The target is an immunity protein 35 domain-containing protein from Streptomyces, and the sequence used here may be one domain of it. Its binding site is a stretch of β-strands and neighbouring loops that mixes aromatic, aliphatic and charged side chains.

Target sequence: MQAASSPVERMLKGRGLFLSVERSDAAEVVYVCVDDGLPGGYPVGYVISSRTGTWSAYARVRPGRIFATDEISSGLESVDEAVRAVVAHARYDDVLTA

The starting design is a helical minibinder of 83 residues: SKEKLVEKLLDKLRLIYKGLLEALKGYDEKYQEELAKKVEERAQEFLDKAKNSSKDEIIKLFSEIAKKIFKDFRKILAKAIKS

Modelled complex:
């Protein structure tokens, strides 16, 4: 089953991105990954569901060796909206050129 | 170079860890600490084994280590929910 809608999946594919989902009974973490030629890709951000059905989005917005993401949105009504927010803010061109 | 590959894969592990850590927020802080300890152990296991491995073997090793981290996370989260 797709983590996001078909339009979002097509948008990701067109940018060399894809989703990787880690799910348990209480939590869903959806990583937005860039295809870097290695298995599993490289996570450039992630979105996390809450128990109330809203989504928070986190993205890698600072280049370099900083291994941190920043929260870019919260309280979003859909995984689609959250994933689009990650794509709009994430910086990862340094991952592809290194 | 083999060294750059290992460094990049460690960066991936750290980013994976950060996402899992966020999912543990809202539970007792000890569970975040438990995850941090497990991820550090897995990162060290990866580094130790990678020293004597080819690039192809390192890529395979990373996949195995990542799977172990996700298993560790699921066990820790299950404990956090029940506590």
């Amino acid at each position: 089953m797709q983590a996001a809608s078909s339009p979002v999946e097509r948008m990701l594919k067109g940018r060399g991105l894809f989703l990787s989902v880690e799910r348990s009974d209480a939590a869903e973490v959806v990583y937005v990954c860039v295809d870097d030629g290695l298995p599993g890709g490289y996570p450039v951000g992630y979105v996390i569901s809450s128990r109330t059905g809203t989504w928070s989005a986190y993205a890698r917005v600072r280049p370099g060796r900083i291994f941190a993401t920043d929260e870019i949105s919260s309280g979003l009504e859909s995984v689609d909206e959250a994933v689009r927010a990650v794509v709009a803010h994430a910086r990862y061109d340094d991952v592809l050129t290194a | 170079s083999k060294e750059k590959l290992v460094e990049k894969l460690l960066d991936k592990l750290r980013l994976i860890y950060k996402g899992l850590l966020e999912a543990l927020k809202g539970y007792d802080e000890k569970y975040q600490e438990e995850l941090a300890k497990k991820v550090e152990e897995r990162a060290q296991e990866f580094l130790d084994k990678a020293k004597n491995s080819s690039k192809d073997e390192i890529i395979k090793l990373f996949s195995e280590i990542a799977k172990k981290i996700f298993k560790d996370f699921r066990k820790i989260l299950a404990k956090a929910i029940k506590s």

All structures are predicted, and each outcome rests on a computed assessment of the interface that no experiment has confirmed.

## Mutant 1: p.Lys18Glu

Lys18, in binder helix 1, only grazes target Tyr46 and Phe67. Replacing it with glutamate is predicted to stabilize the complex relative to the starting design, and the mutation is kept. Glu18 lies against target Phe67 and Ala68 and hydrogen-bonds to Thr69, including its backbone. A carboxylate probably suits this loop's hydrogen-bond donors, outweighing some packing lost by binder Lys12.

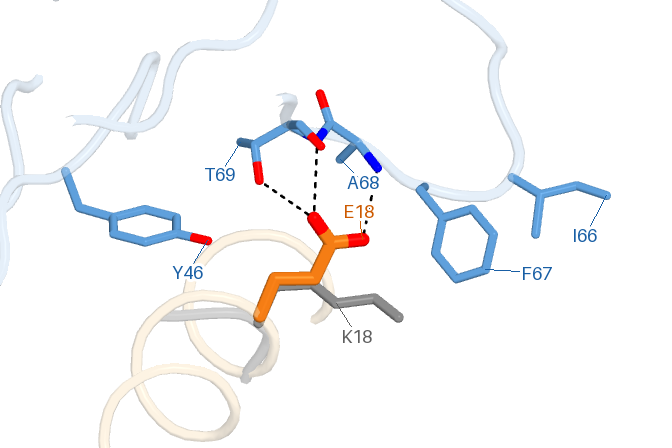
The p.Lys18Glu site, with the old side chain in gray, the new one in orange, and target residues including Phe67, Ala68 and Thr69 in blue. Each close-up shows one of several predicted models, with close polar atoms joined by dashes; some don't hold up in repeat predictions, and the text doesn't count them.

## Mutant 2: p.Lys8Met

Lys8, in binder helix 1, forms a salt bridge with target Asp36 and contacts Leu38 and Tyr42. With methionine here, the binder is predicted to bind more weakly than the best design so far. Met8 merely brushes target Leu38, which also loses contact with binder Ile59. Loss of the salt bridge and nearby packing is the likely cause.

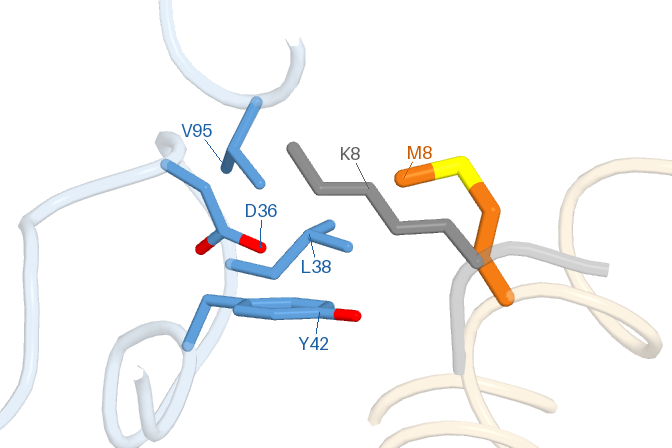
The p.Lys8Met site with target Asp36, Leu38 and Tyr42.

## Mutant 3: p.Phe70Tyr

This mutation adds a hydroxyl to Phe70 of binder helix 3, which rests against target Glu22. The mutant is inferior by the score and is dropped. Tyr70 meets the same glutamate, so the contacts leave the result unexplained.

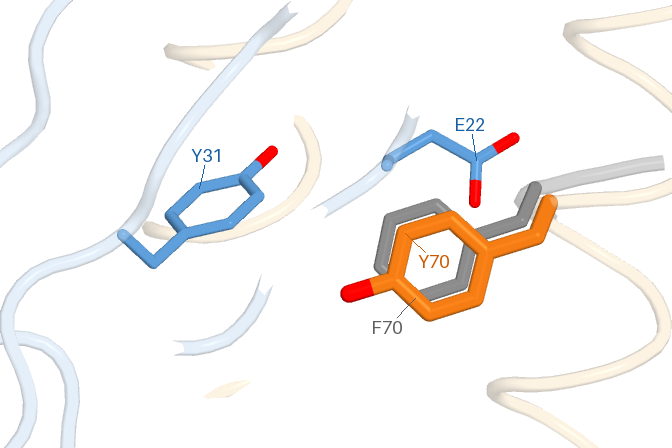
The p.Phe70Tyr site with target Glu22 and Tyr31.

## Mutant 4: p.Ala23Ile

Ala23, in binder helix 1, lightly touches target Val29 and Ile48. Isoleucine here is predicted to destabilize the complex severely, so alanine stays. The mutant cannot be placed reliably on the target, leaving its contacts unknown. There may be too little room against the strands for a larger, branched side chain.

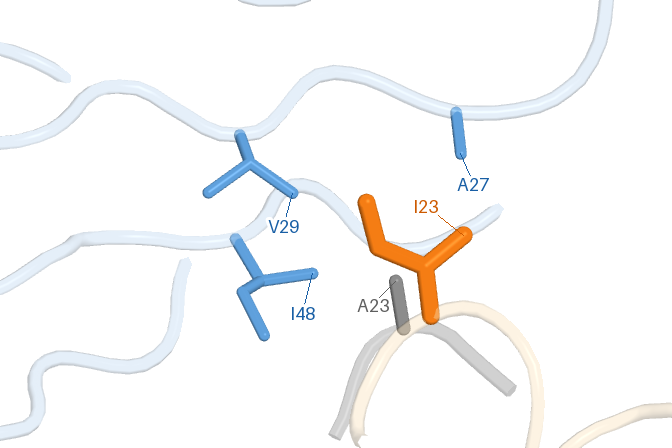
The p.Ala23Ile site with target Ala27, Val29 and Ile48.

## Mutant 5: p.Gly19Pro

Gly19, in binder helix 1, makes marginal contact with target Val29, Tyr31, Tyr46 and Ile48. Proline is expected to enhance affinity and joins p.Lys18Glu in the best design so far. Its ring sits against target Val29, Tyr31 and Tyr46, while binder Asp11 loses a hydrogen bond to target Tyr42. Proline usually strains a helix, but filling the space beside these tyrosines seems to repay that cost.

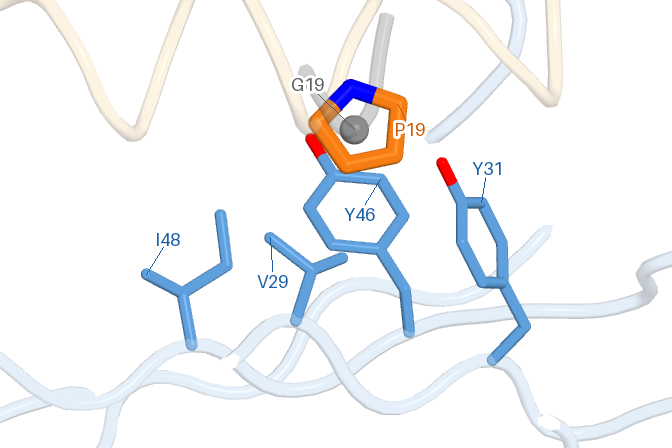
The p.Gly19Pro site with target Val29, Tyr31, Tyr46 and Ile48.

## Mutant 6: p.Phe62Tyr

Phe62, in binder helix 3, has no consistent contact with the target. Tyrosine is expected to reduce affinity and is not retained. Tyr62 just reaches target Pro39, and contacts shift along helix 1, where binder Leu15 parts from target Ala68. The hydroxyl may act indirectly by disturbing the binder's own packing.

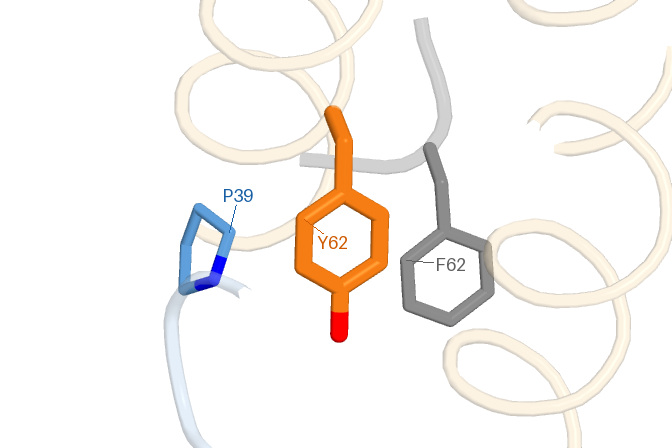
The p.Phe62Tyr site with target Pro39.

## Mutant 7: p.Phe73Tyr

Phe73, further along binder helix 3, makes no lasting target contact. The tyrosine mutant is predicted to bind much more tightly and becomes the best design so far. Tyr73 leans against target Glu22, while binder Pro19 loses contact with target Val29. The longer, polar-tipped ring plausibly suits the glutamate, although no hydrogen bond is seen and the contacts hardly explain so large a gain.

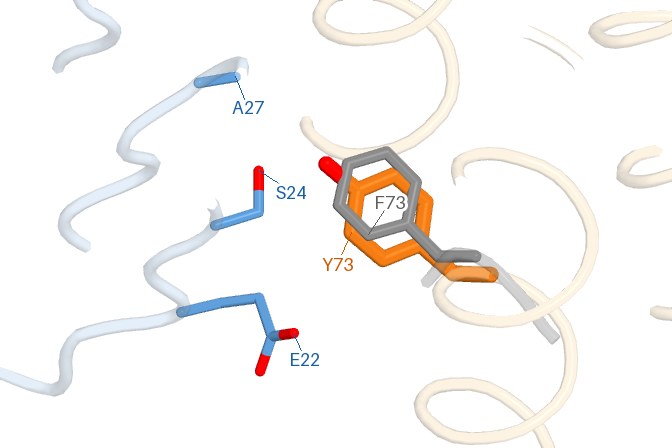
The p.Phe73Tyr site with target Glu22, Ser24 and Ala27.

## Mutant 8: p.Phe70Lys

Binder Phe70 now lies against both Glu22 and Tyr31 of the target. Lysine in its place is predicted to destabilize the complex, so phenylalanine remains. Lys70 scarcely reaches target Glu22, forms no salt bridge and loses Tyr31. The fit of the phenyl ring appears to be worth more than an opposite charge near the glutamate.

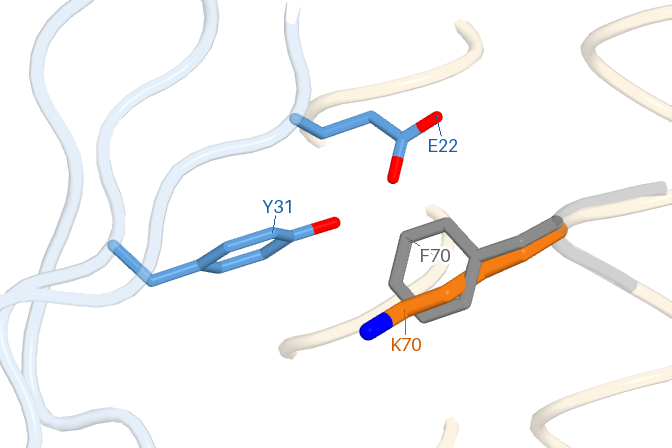
The p.Phe70Lys site with target Glu22 and Tyr31.

## Mutant 9: p.Lys8Arg

Binder Lys8 pairs with target Asp36 and touches Tyr42. Exchanging it for arginine is expected to reduce affinity, and lysine is retained. Arg8 keeps both interactions and also contacts target Val95, hydrogen-bonding to its backbone, but binder Lys12 loses target Pro43. Positive charge alone seems insufficient, perhaps because the bulkier group unsettles neighbouring packing.

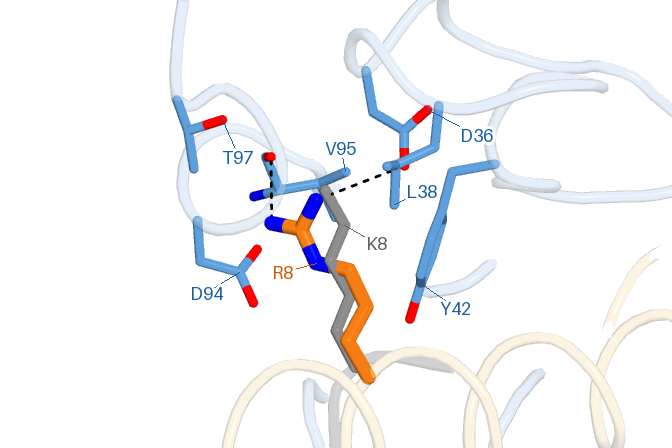
The p.Lys8Arg site with target Asp36, Tyr42 and Val95.

## Mutant 10: p.Asp11Phe

Asp11, in binder helix 1, only skims target Tyr42. The phenylalanine mutant is inferior by the score and is set aside. Phe11 makes glancing contact with target Tyr42, Arg60 and Ala68. Binder Lys12 gains a salt bridge to target Asp36, but binder Arg14 loses target Ala68. The ring probably intrudes on the loop without finding a snug seat.

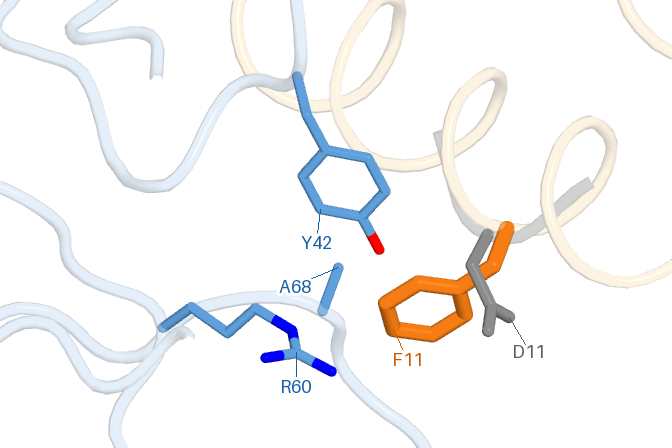
The p.Asp11Phe site with target Tyr42, Arg60 and Ala68.

## Mutant 11: p.Arg14Met

Arg14, in binder helix 1, hydrogen-bonds to the backbone of target Arg65 and Ile66 and rests on Ala68. With methionine, the binder is predicted to bind far more weakly, so arginine stays. Met14 has no stable hold on the target, and binder Glu18 also lets go of target Ala68. Methionine's side chain cannot donate hydrogen bonds, and the loss suggests that arginine secures this loop for its neighbour too.

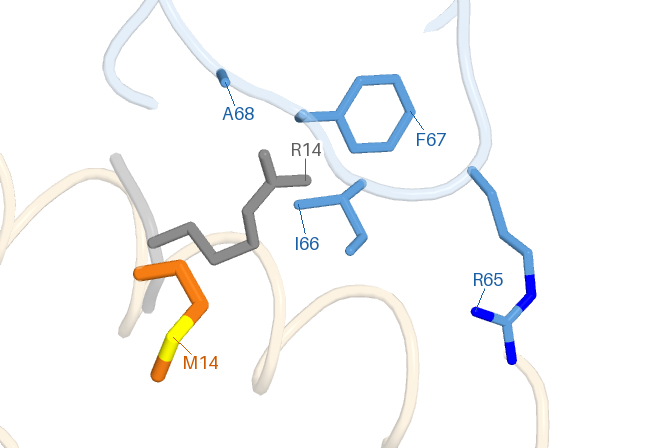
The p.Arg14Met site with target Arg65, Ile66, Phe67 and Ala68.

## Mutant 12: p.Leu20Ile

Leu20, in binder helix 1, sits at the fringe of target Glu22 and Tyr31. Its isomer isoleucine is expected to reduce affinity sharply and is rejected. Ile20 grazes only Tyr31. Further away, contacts rearrange, and binder Lys8, Lys12 and Arg14 lose their links to target Tyr42, Pro43 and Arg65, respectively. Branching closer to the backbone may change how the helix sits.

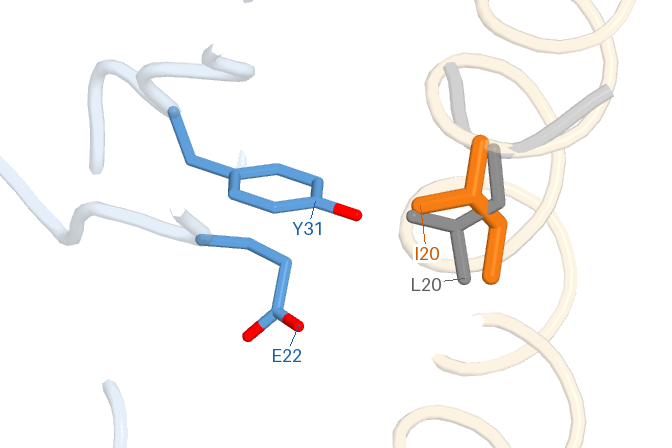
The p.Leu20Ile site with target Glu22 and Tyr31.

## Mutant 13: p.Tyr27His

Tyr27, in a binder loop, lightly contacts target Ala26 and Arg51. Histidine is predicted to destabilize the complex greatly and is not kept. His27 retains only a faint contact with Arg51, while the distant binder Arg14 loses target Arg65 and Ala68. The local change explains little, so tyrosine may instead support the binder's shape.

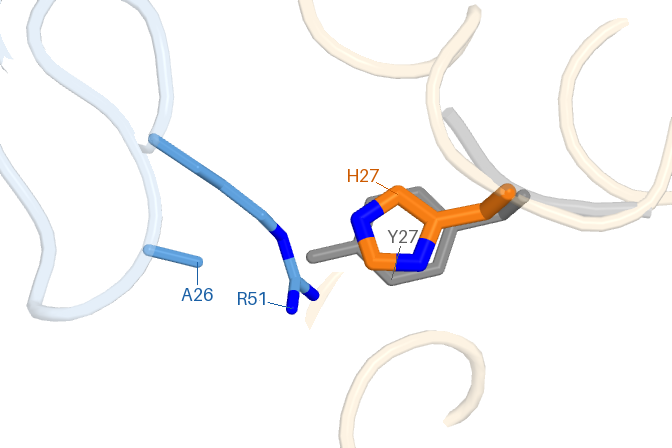
The p.Tyr27His site with target Ala26 and Arg51.

## Mutant 14: p.Leu15Tyr

Leu15, in binder helix 1, nestles among target Tyr42, Pro43, Arg60 and Ala68. The tyrosine mutant is predicted to bind more weakly, so leucine remains. Tyr15 keeps those partners, reaches target Thr69 and hydrogen-bonds to Arg60, and binder Asp11 and Glu18 also gain hydrogen bonds. These additions do not account for the decline, but the ring may be too large for the space.

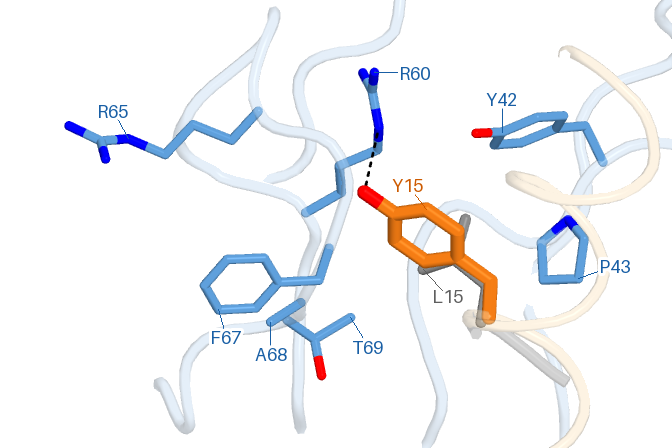
The p.Leu15Tyr site with target Tyr42, Pro43, Arg60, Ala68 and Thr69.

## Mutant 15: p.Ile59Leu

Ile59, in binder helix 3, presses against target Leu38 and Pro39. The leucine mutant is far inferior by the score and is discarded. Leu59 holds only Pro39, and helix 1 trades several contacts, losing the bond from binder Arg14 to target Arg65. Isoleucine's shape probably helps set the binder's position against this hydrophobic loop segment.

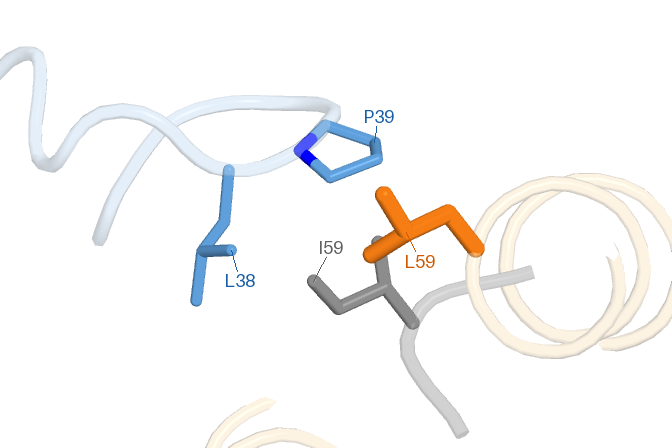
The p.Ile59Leu site with target Leu38 and Pro39.

## Mutant 16: p.Leu15Phe

Phenylalanine replaces binder Leu15, which contacts target Tyr42, Pro43, Arg60 and Ala68. The mutation is expected to reduce affinity greatly and is not adopted. Phe15 keeps these contacts and adds target Thr69, but target Ala68 loses its packing with binder Arg14 and its hydrogen bond with binder Glu18. Both aromatic replacements may crowd the site, with tyrosine's hydrogen bonds partly compensating.

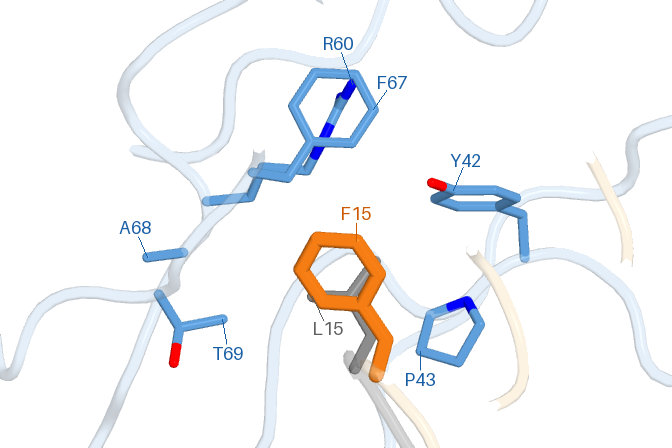
The p.Leu15Phe site with target Tyr42, Pro43, Arg60, Ala68 and Thr69.

## The resulting design

The best design overall is mutant 7, p.Lys18Glu/p.Gly19Pro/p.Phe73Tyr, which is predicted to bind much more tightly than the starting design.

Final sequence: SKEKLVEKLLDKLRLIYEPLLEALKGYDEKYQEELAKKVEERAQEFLDKAKNSSKDEIIKLFSEIAKKIFKDYRKILAKAIKS

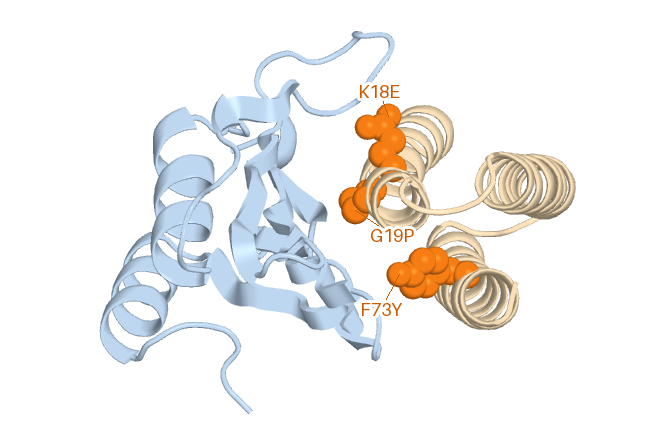
The whole final complex, with the target in pale blue, the binder in pale orange and the side chains that differ from the start as orange spheres.

The predictions favor a binder whose helix 1 holds the target's loops through polar side chains. Binder Lys8 pairs with target Asp36, and binder Lys12 hydrogen-bonds to the backbone of target Pro39 and Gly41. A donor at binder Arg14 and an acceptor at Glu18 engage the target backbone between Arg65 and Ala68. Compact nonpolar side chains are favored beside the target's tyrosines, with binder Leu15 on Tyr42 and binder Pro19 on Tyr31 and Tyr46.

On helix 3, the predictions favor branched Ile59 against target Leu38 and Pro39, and the aromatic pair Phe70 and Tyr73 against target Glu22. Binder Arg74 forms a salt bridge with that glutamate, and the binder's own Glu22 hydrogen-bonds to target Tyr58, although these positions, like binder Lys12, remain untested.

The predictions disfavor methionine in place of binder Lys8 or Arg14, aromatic rings at binder positions 11 and 15, isoleucine's bulk at 23, and added polarity at 62 or 70. Even similar-looking replacements at binder positions 8, 20, 27 and 59 are expected to cost affinity, and additional contacts alone do not ensure a better predicted complex.